Nanobody variants against a PqqD family protein

The surface covered by this nanobody lay on a PqqD family protein from Bacillota. It comprised a largely nonpolar patch of strands and loops, an exposed strand edge, and neighboring helices bearing both hydrophobic and charged side chains. Every structure and outcome described here was computed, and none was measured.

Target sequence: MKIKSDYVMREVAGTYVVVPTGKTSIDFSGMISLNGTGAFLWKQLAEDKSEQDLLSAMLEEYETEKATARADISEFLKKLKEADLLE

Starting nanobody: QVQLVESGGGLVQPGGSLRLSCAASGFSLSSYNVQYLGWFRQAPGQGLEAVAAIKGRSGSTYYADSVKGRFTISRDNSKNTLYLQMNSLRAEDTAVYYCAASLASPKKHFVAKFYWGQGTLVTVSS

Predicted starting complex, target first:
Amino acid sequence: MKIKSDYVMREVAGTYVVVPTGKTSIDFSGMISLNGTGAFLWKQLAEDKSEQDLLSAMLEEYETEKATARADISEFLKKLKEADLLE
Amino acid sequence: QVQLVESGGGLVQPGGSLRLSCAASGFSLSSYNVQYLGWFRQAPGQGLEAVAAIKGRSGSTYYADSVKGRFTISRDNSKNTLYLQMNSLRAEDTAVYYCAASLASPKKHFVAKFYWGQGTLVTVSS
């Protein structure tokens, strides 16, 4: 799984926003905001990663229970798929 | 259903002023779950630019360097309306301006969807 190359994350007033990069017609349906943990996972997906890769990265970075982290990653990926942000 | 409706765009000469309004419905601008309120713009042949924002209830503000000192974002919670006061307008401010909001759910969510208005056109030309 990898983020589409036509979207970038910017920090605006302490909020992370995902915006399209093109100069033509814009699909606003792919715009989202992320919290700090969401921004961390977004950065991991700059390269192709599995759910297990994301889980390993999250457990290394955060003090969290494995089952909770797995559920959070699943919901995160679901929202990215709904917004059509994954390749 | 969340809705944002922009108004106040139009034709103005360089050095002039406009005030954009964004009427919100389906949620309150003062709600604790509002994470972001802001204005974006897209100039002809350009990408989307974040112009000004208010973060959550804290009121922390952001302005793009290109508009800092000229534009002021504000909200009127009693009218449920977000404003953008634009002064000392320049030709490069010509764009479609979009109001946007991000609403968090009550649960911990890493991701929140933005809501958008349909935009209002500002043309700065002599």
């Amino acid at each position: 799984m990898k983020i589409k190359s036509d979207y970038v994350m910017r920090e605006v007033a302490g909020t992370y926003v995902v915006v399209p990069t093109g100069k033509t017609s814009i699909d606003f349906s792919g715009m989202i905001s992320l919290n700090g943990t969401g921004a961390f996972l977004w950065k991991q997906l700059a390269e192709d990663k599995s759910e297990q890769d994301l889980l390993s990265a999250m457990l290394e970075e955060y003090e969290t229970e494995k089952a909770t982290a797995r559920a959070d990653i699943s919901e995160f990926l679901k929202k990215l798929k709904e917004a059509d942000l994954l390749e | 259903q969340v809705q944002l409706v922009e108004s106040g765009g139009g034709l103005v000469q360089p050095g002039g002023s406009l005030r954009l309004s964004c009427a919100a419905s389906g949620f309150s601008l003062s709600s604790y779950n509002v994470q972001y309120l802001g204005w974006f713009r897209q100039a002809p042949g350009q990408g989307l630019e974040a112009v000004a924002a208010i973060k959550g209830r804290s009121g922390s503000t952001y302005y793009a360097d290109s508009v800092k000192g000229r534009f002021t974002i504000s909200r009127d919670n009693s009218k449920n309306t977000l404003y953008l006061q634009m002064n000392s307008l320049r030709a490069e401010d010509t764009a479609v301006y979009y109001c946007a909001a991000s609403l968090a759910s009550p649960k911990k969510h890493f991701v929140a969807k933005f809501y958008w208005g349909q935009g209002t056109l500002v043309t700065v030309s002599s």

Residues are numbered sequentially along each chain, not by an antibody scheme, and all mutations were in the binder. Initially, CDR3 ran along target S33 to N35 and reached the helices, CDR1 and CDR2 met target V12, A13 and T15, and the framework covered target I26, F28 and M31. Each trial was compared with the reference, the best design up to that point, beginning with the starting nanobody.

Trial 1 made F110Y/V111N in CDR3. F110 had a main-chain hydrogen bond to target N35 and lay against T37, G38, L41, M58, D72 and F76, while V111 touched target I32, L34, F76 and K79. Predicted binding was reduced. The complex could not be modelled reliably, so contacts offered no explanation, although asparagine would plausibly suit valine's greasy surroundings poorly.

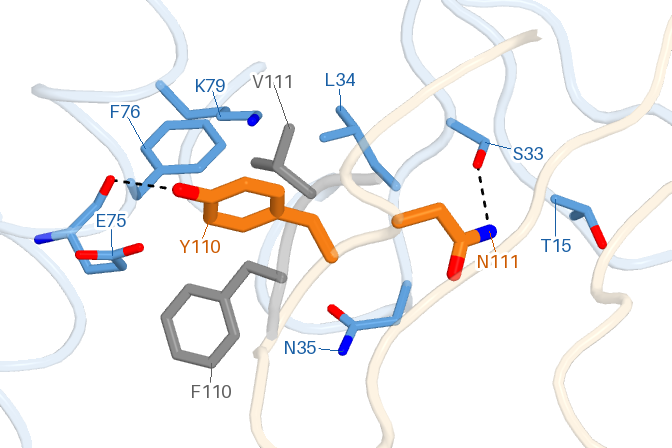
F110Y/V111N is shown with target L34, N35, F76 and K79, with old side chains gray, new ones orange and target residues blue. Dashes in these pictures mark polar contacts in a single prediction; the discussion ignores those that don't recur across predictions.

Trial 2 made H109D, at a CDR3 residue whose backbone hydrogen-bonded to target N35. Predicted affinity rose, and this variant became the reference. Aspartate kept that bond and formed a salt bridge with target K79, while binder V111 and F114 gained backbone bonds to target K79 and M31, respectively. The charge pairing probably helped seat the loop.

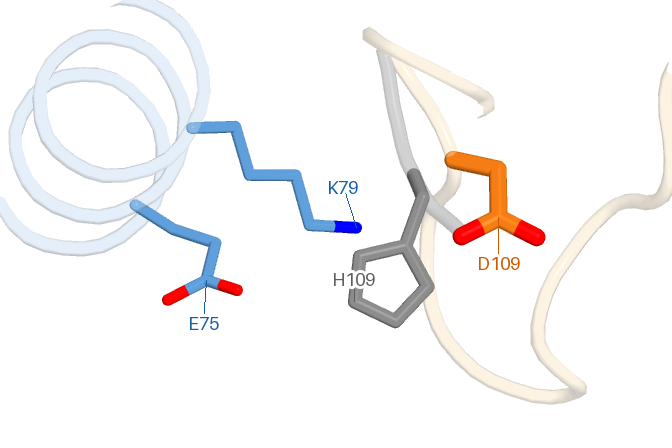
H109D is shown with target E75 and K79.

Trial 3 made Y36L/K55N. Y36 in CDR1 had rested on target V12 and T15, and K55 in CDR2 on target A13. The pair scored above the reference and was carried forward. L36 only grazed the surface, but N55 hydrogen-bonded to target T15 and the backbone of A13. These bonds may have supplied the gain, though neither mutation was tested alone. The salt bridge from binder D109 disappeared.

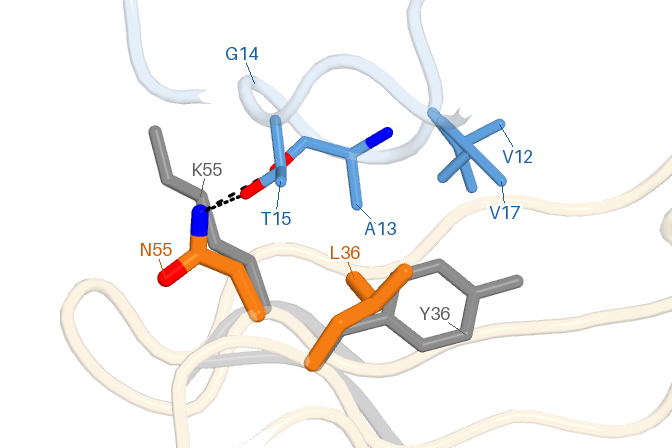
Y36L/K55N is shown with target V12, A13, T15 and V17.

Trial 4 made S102L/V111S in CDR3. S102 had hydrogen-bonded to target S33, and V111 had nestled among target I32, L34, F76 and K79. Predicted affinity fell sharply. L102 touched S33 without bonding to it, and S111 made no lasting contact. Losing both a polar link and a hydrophobic anchor was the likely cost.

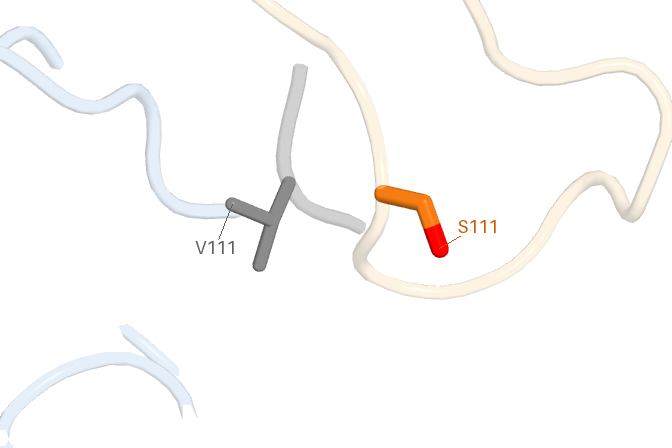
V111S is shown with the old binder overlaid on the new pose and no target residue near enough to draw.

Trial 5 made S102D/F110Y. In the reference, S102 bonded to target S33, while F110 paired with the target N35 backbone and touched D72. Predicted affinity decreased. D102 still bonded to S33, and Y110 reached more of the helices and bonded to target D72. However, binder Q35 and N55 lost hydrogen bonds to target S33 and T15, respectively, which may have outweighed those gains.

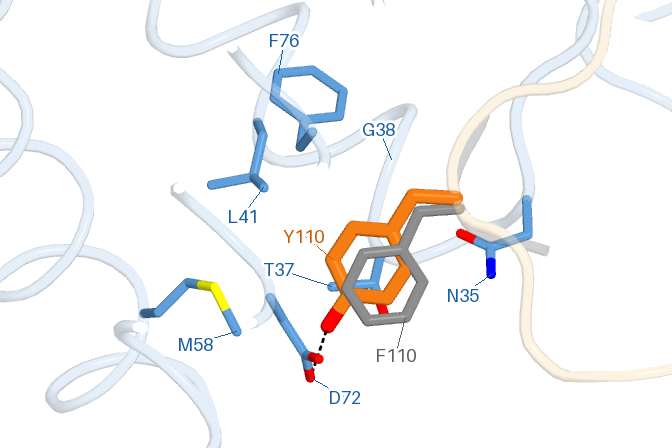
F110Y is shown with target N35, T37, L41, D72 and F76.

Trial 6 made F114W, at a CDR3 residue lying on target V17, M31, I32 and S33. The variant scored below the reference. Tryptophan kept these neighbors and hydrogen-bonded to S33, but binder F40 lost contact with target V17, and binder N55 loosened its hold on target A13 and T15. The larger ring probably crowded the patch.

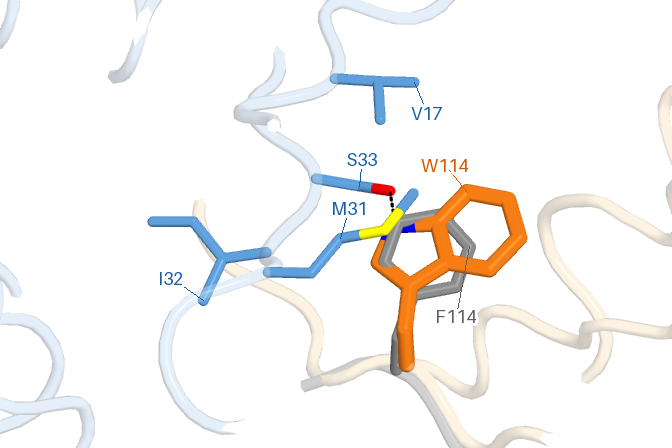
F114W is shown with target V17, M31, I32 and S33.

Trial 7 made N55Y/Y62L in CDR2. N55 had bonded to target A13 and T15, and Y62 had covered target V12 and A13. Predicted binding was greatly reduced. No dependable placement of the binder emerged, so blaming the loss of the small amide or of the ring at 62 remained conjecture.

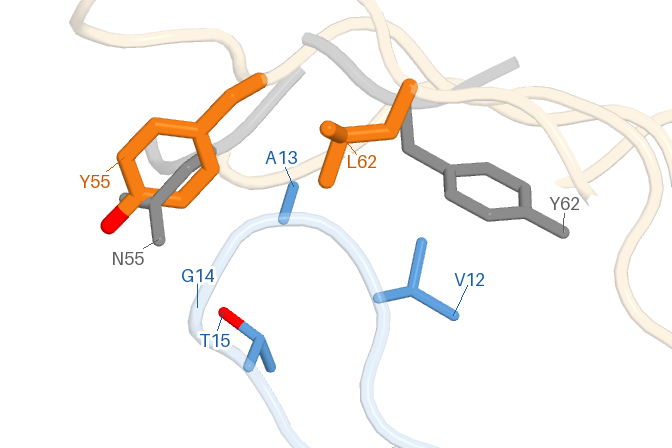
N55Y/Y62L is shown with target V12, A13, G14 and T15.

Trial 8 made D109N/A112V in CDR3. D109 had bonded to target N35 through both backbone and side chain, and A112 had paired its backbone with that of target S33. Predicted affinity fell. The backbone bonds survived, but the side-chain bond to N35 did not. That loss, the missing negative charge or the bulkier valine could each have contributed.

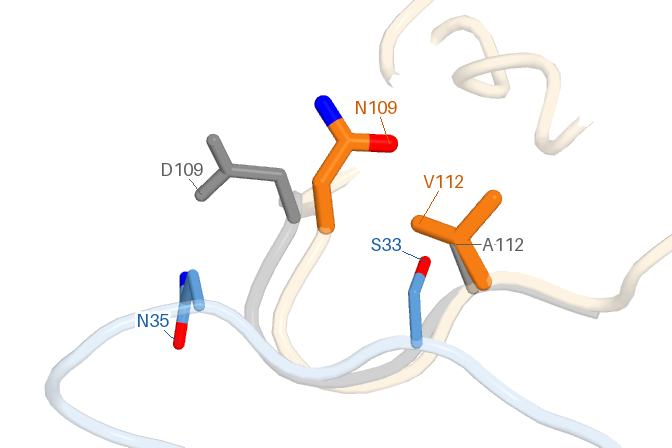
D109N/A112V is shown with target S33 and N35.

Trial 9 made S102M/F110I, replacing the serine bonded to target S33 and the phenylalanine beside target N35 and D72. The result scored far below the reference. M102 leaned on target T15 and S33, but both it and binder Q35 lacked the bond to S33. I110 kept the backbone pairing and touched target T37, D72 and F76, making methionine the likelier cause.

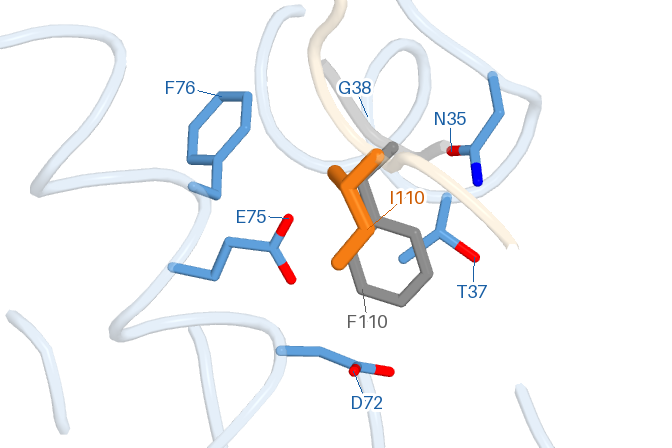
F110I is shown with target N35, T37, D72 and F76.

Trial 10 made N55F/D109Q. N55 had hydrogen-bonded to target A13 and T15, and D109 to target N35. There was a large decrease in predicted affinity. F55 lay against target V12 and A13 without hydrogen bonds, and Q109 retained only its backbone bond. Nonpolar contact apparently could not replace the interactions of the short polar side chains.

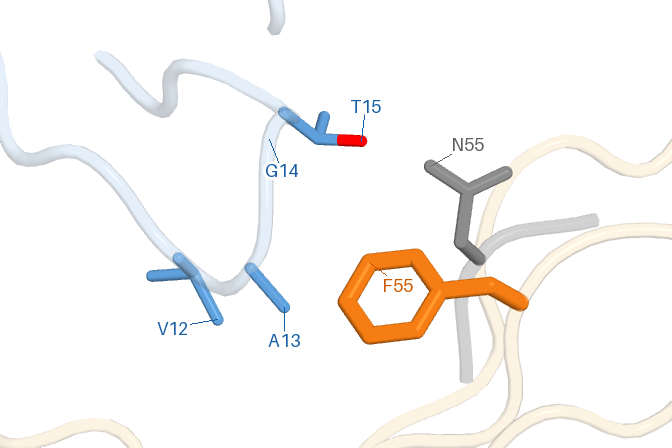
N55F is shown with target V12, A13, G14 and T15.

Trial 11 made Y62F, removing the hydroxyl from the ring over target V12 and A13. Predicted binding was essentially unchanged, and the reference kept tyrosine. Phenylalanine touched the same residues, suggesting that the ring did the work against these nonpolar side chains.

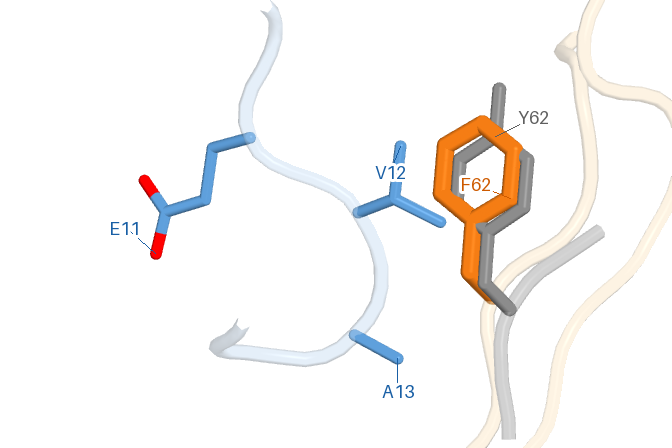
Y62F is shown with target E11, V12 and A13.

Trial 12 made N55S/S102D. N55 had bonded to target A13 and T15, and S102 to target S33. Predicted affinity fell steeply. S55 scarcely reached A13, probably being too short. D102 held its bond to S33, but binder Q35 again lost its own, hinting that aspartate disturbed this polar cluster. Binder F114 also parted from target M31.

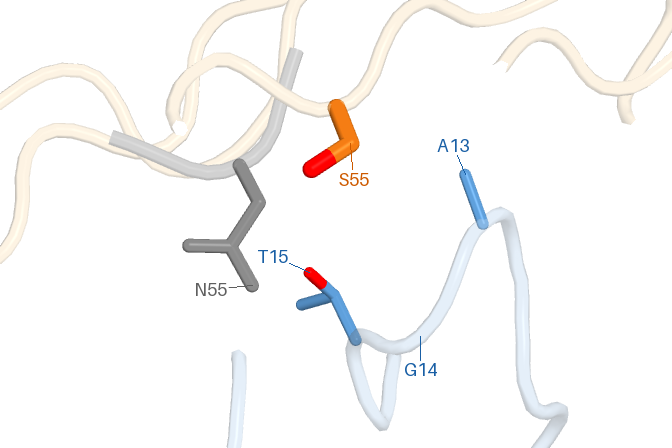
N55S is shown with target A13, G14 and T15.

Trial 13 made K108N/F110L in CDR3. K108 had no consistent partner, while F110 paired with the target N35 backbone and touched D72. Predicted binding was improved, and both mutations entered the reference. Binder N108 and K107 now met target E75, and L110 kept the old contacts while adding target T37 and G38. A smaller hydrophobe and less positive charge near the target's lysines may have let the loop settle, though their shares could not be separated. The bond from binder N55 to target T15 was lost and thus seemed dispensable.

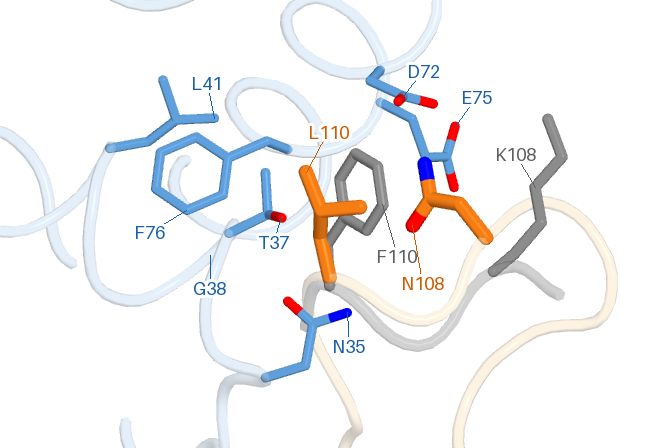
K108N/F110L is shown with target N35, T37, G38, D72 and E75.

Trial 14 made L110Y/A112R. L110 had sat against target T37, G38 and D72, and A112 had paired with the target S33 backbone. This variant scored below the reference. Y110 added contact with target L41, M58 and F76 and bonded to D72, while R112 lay on target N35. Elsewhere, binder Q35 lost its bond to target S33 and binder L36 left target V12, so the added bulk may have shifted the binder.

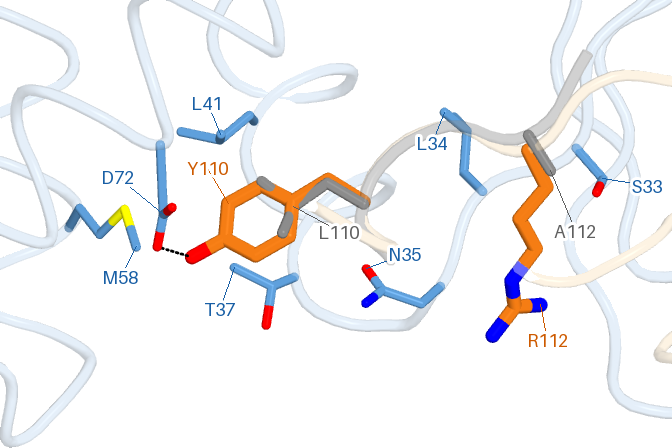
L110Y/A112R is shown with target S33, N35, L41, M58 and D72.

Trial 15 made S60T/L110V. S60 in CDR2 had just brushed target A13, and L110 had touched target T37, G38 and D72. Predicted affinity stayed about level, and the reference was retained. T60 met A13 more fully, while V110 kept the backbone pairing and traded target G38 for F76. Position 110 seemed to tolerate a smaller aliphatic residue, unless threonine masked a loss.

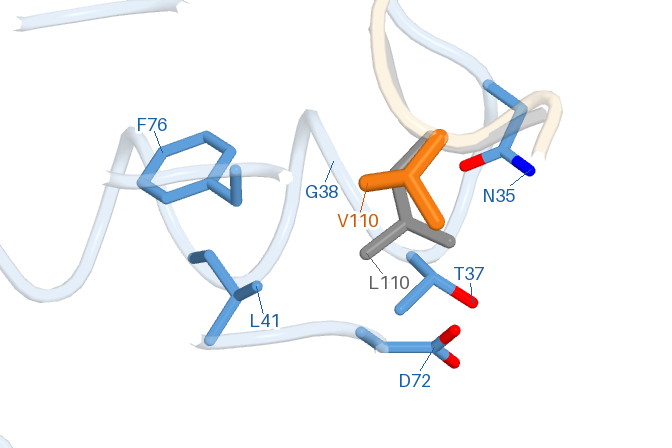
L110V is shown with target N35, T37, G38, D72 and F76.

Trial 16 made D109P/F114N. The D109 backbone had bonded to target N35, and F114 had covered target V17, M31, I32 and S33. Predicted binding was much reduced. P109 preserved the backbone bond, and N114 hydrogen-bonded to target I32 and S33 but no longer reached V17. Those bonds were probably poor compensation for a buried ring, though proline also removed a charge and constrained the loop.

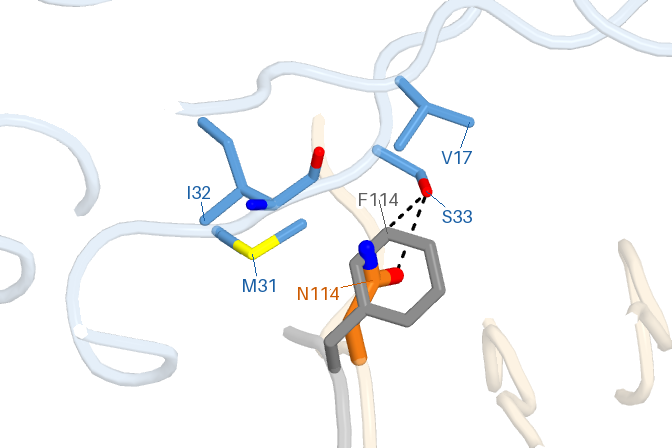
F114N is shown with target V17, M31, I32 and S33.

Trial 17 made S102G, at the serine that hydrogen-bonded to target S33. Predicted affinity decreased. Glycine made only glancing contact with S33. As a lone mutation, this showed that the serine itself mattered in the model, probably through its hydroxyl, although extra flexibility may also have counted.

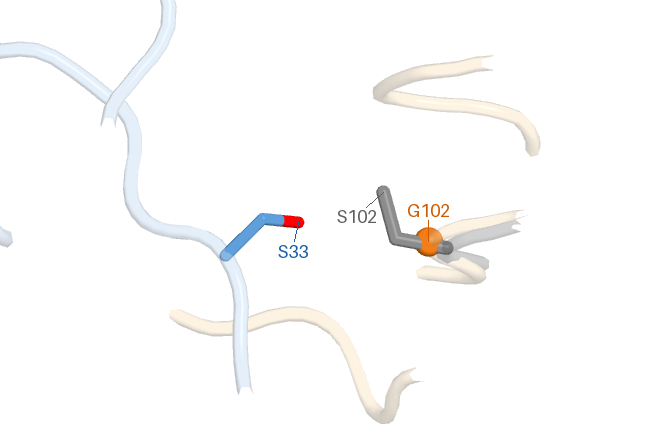
S102G is shown with target S33.

Trial 18 made L36K/K107E. L36 had touched target V12, and K107 in CDR3 had rested on target E75, near the similarly charged K78. The pair scored far below the reference. K36 bonded to target T15 and the V12 backbone but brought a charged residue against nonpolar V17, while E107 faced the acidic target E75. Both charge burial and repulsion were plausible penalties.

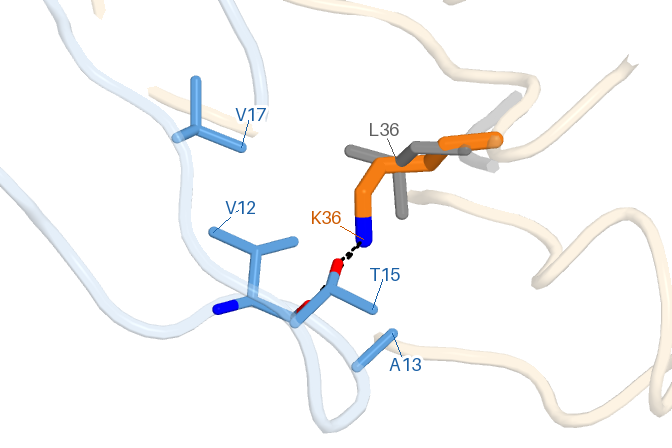
L36K is shown with target V12, A13, T15 and V17.

Trial 19 made S60D/D109R. S60 had skimmed target A13, and the D109 backbone had bonded to target N35. Predicted affinity fell. Neither contact changed, so direct interactions did not explain the result. Binder K107 lost contact with target E75, and reversing the charge at 109 may have been unfavorable in the vicinity of target K79.

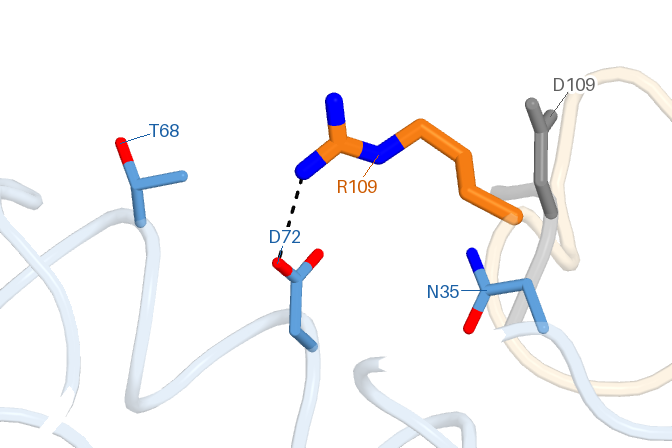
D109R is shown with target N35, T68 and D72.

The best design overall was that of trial 13, carrying Y36L/K55N/K108N/H109D/F110L. It scored far above the starting nanobody, and its interface was predicted with confidence.

Final sequence: QVQLVESGGGLVQPGGSLRLSCAASGFSLSSYNVQLLGWFRQAPGQGLEAVAAINGRSGSTYYADSVKGRFTISRDNSKNTLYLQMNSLRAEDTAVYYCAASLASPKNDLVAKFYWGQGTLVTVSS

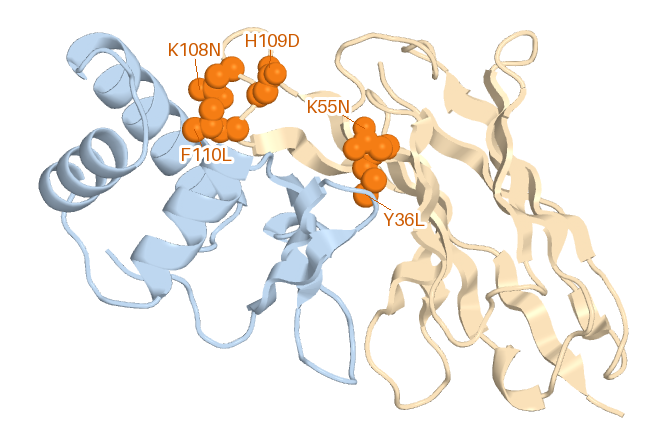
The whole final complex is shown with the target pale blue, the binder pale orange and the side chains that differ from the start as orange spheres.

Taken together, the predictions favored a binder whose CDR3 paired its backbone with target S33 and N35 through positions 112 and 110. Around that pairing they favored hydrophobic side chains of fitting size: leucine or perhaps valine at 110, valine at 111 against target I32, L34 and F76, and phenylalanine rather than tryptophan at 114 over target V17 and M31. Binder framework residues F40, L48, Y98 and W116 covered the adjoining nonpolar surface, though they were never varied.

The favored polar residues on the binder were short: serine at 102 for target S33, asparagine at 55 for the target A13 backbone, and aspartate at 109, with asparagine at 108, beside the charged helix. Target V12 was best served by an aromatic ring at binder 62 and leucine at binder 36. With the caution that most mutations came in pairs, the predictions argued against polar residues at binder 111 and 114, extra bulk at 55, 102 and 112, tyrosine at 110, positive charge at 36 or 109, and an acid at 107. Added hydrogen bonds or contacts did not by themselves ensure higher predicted affinity.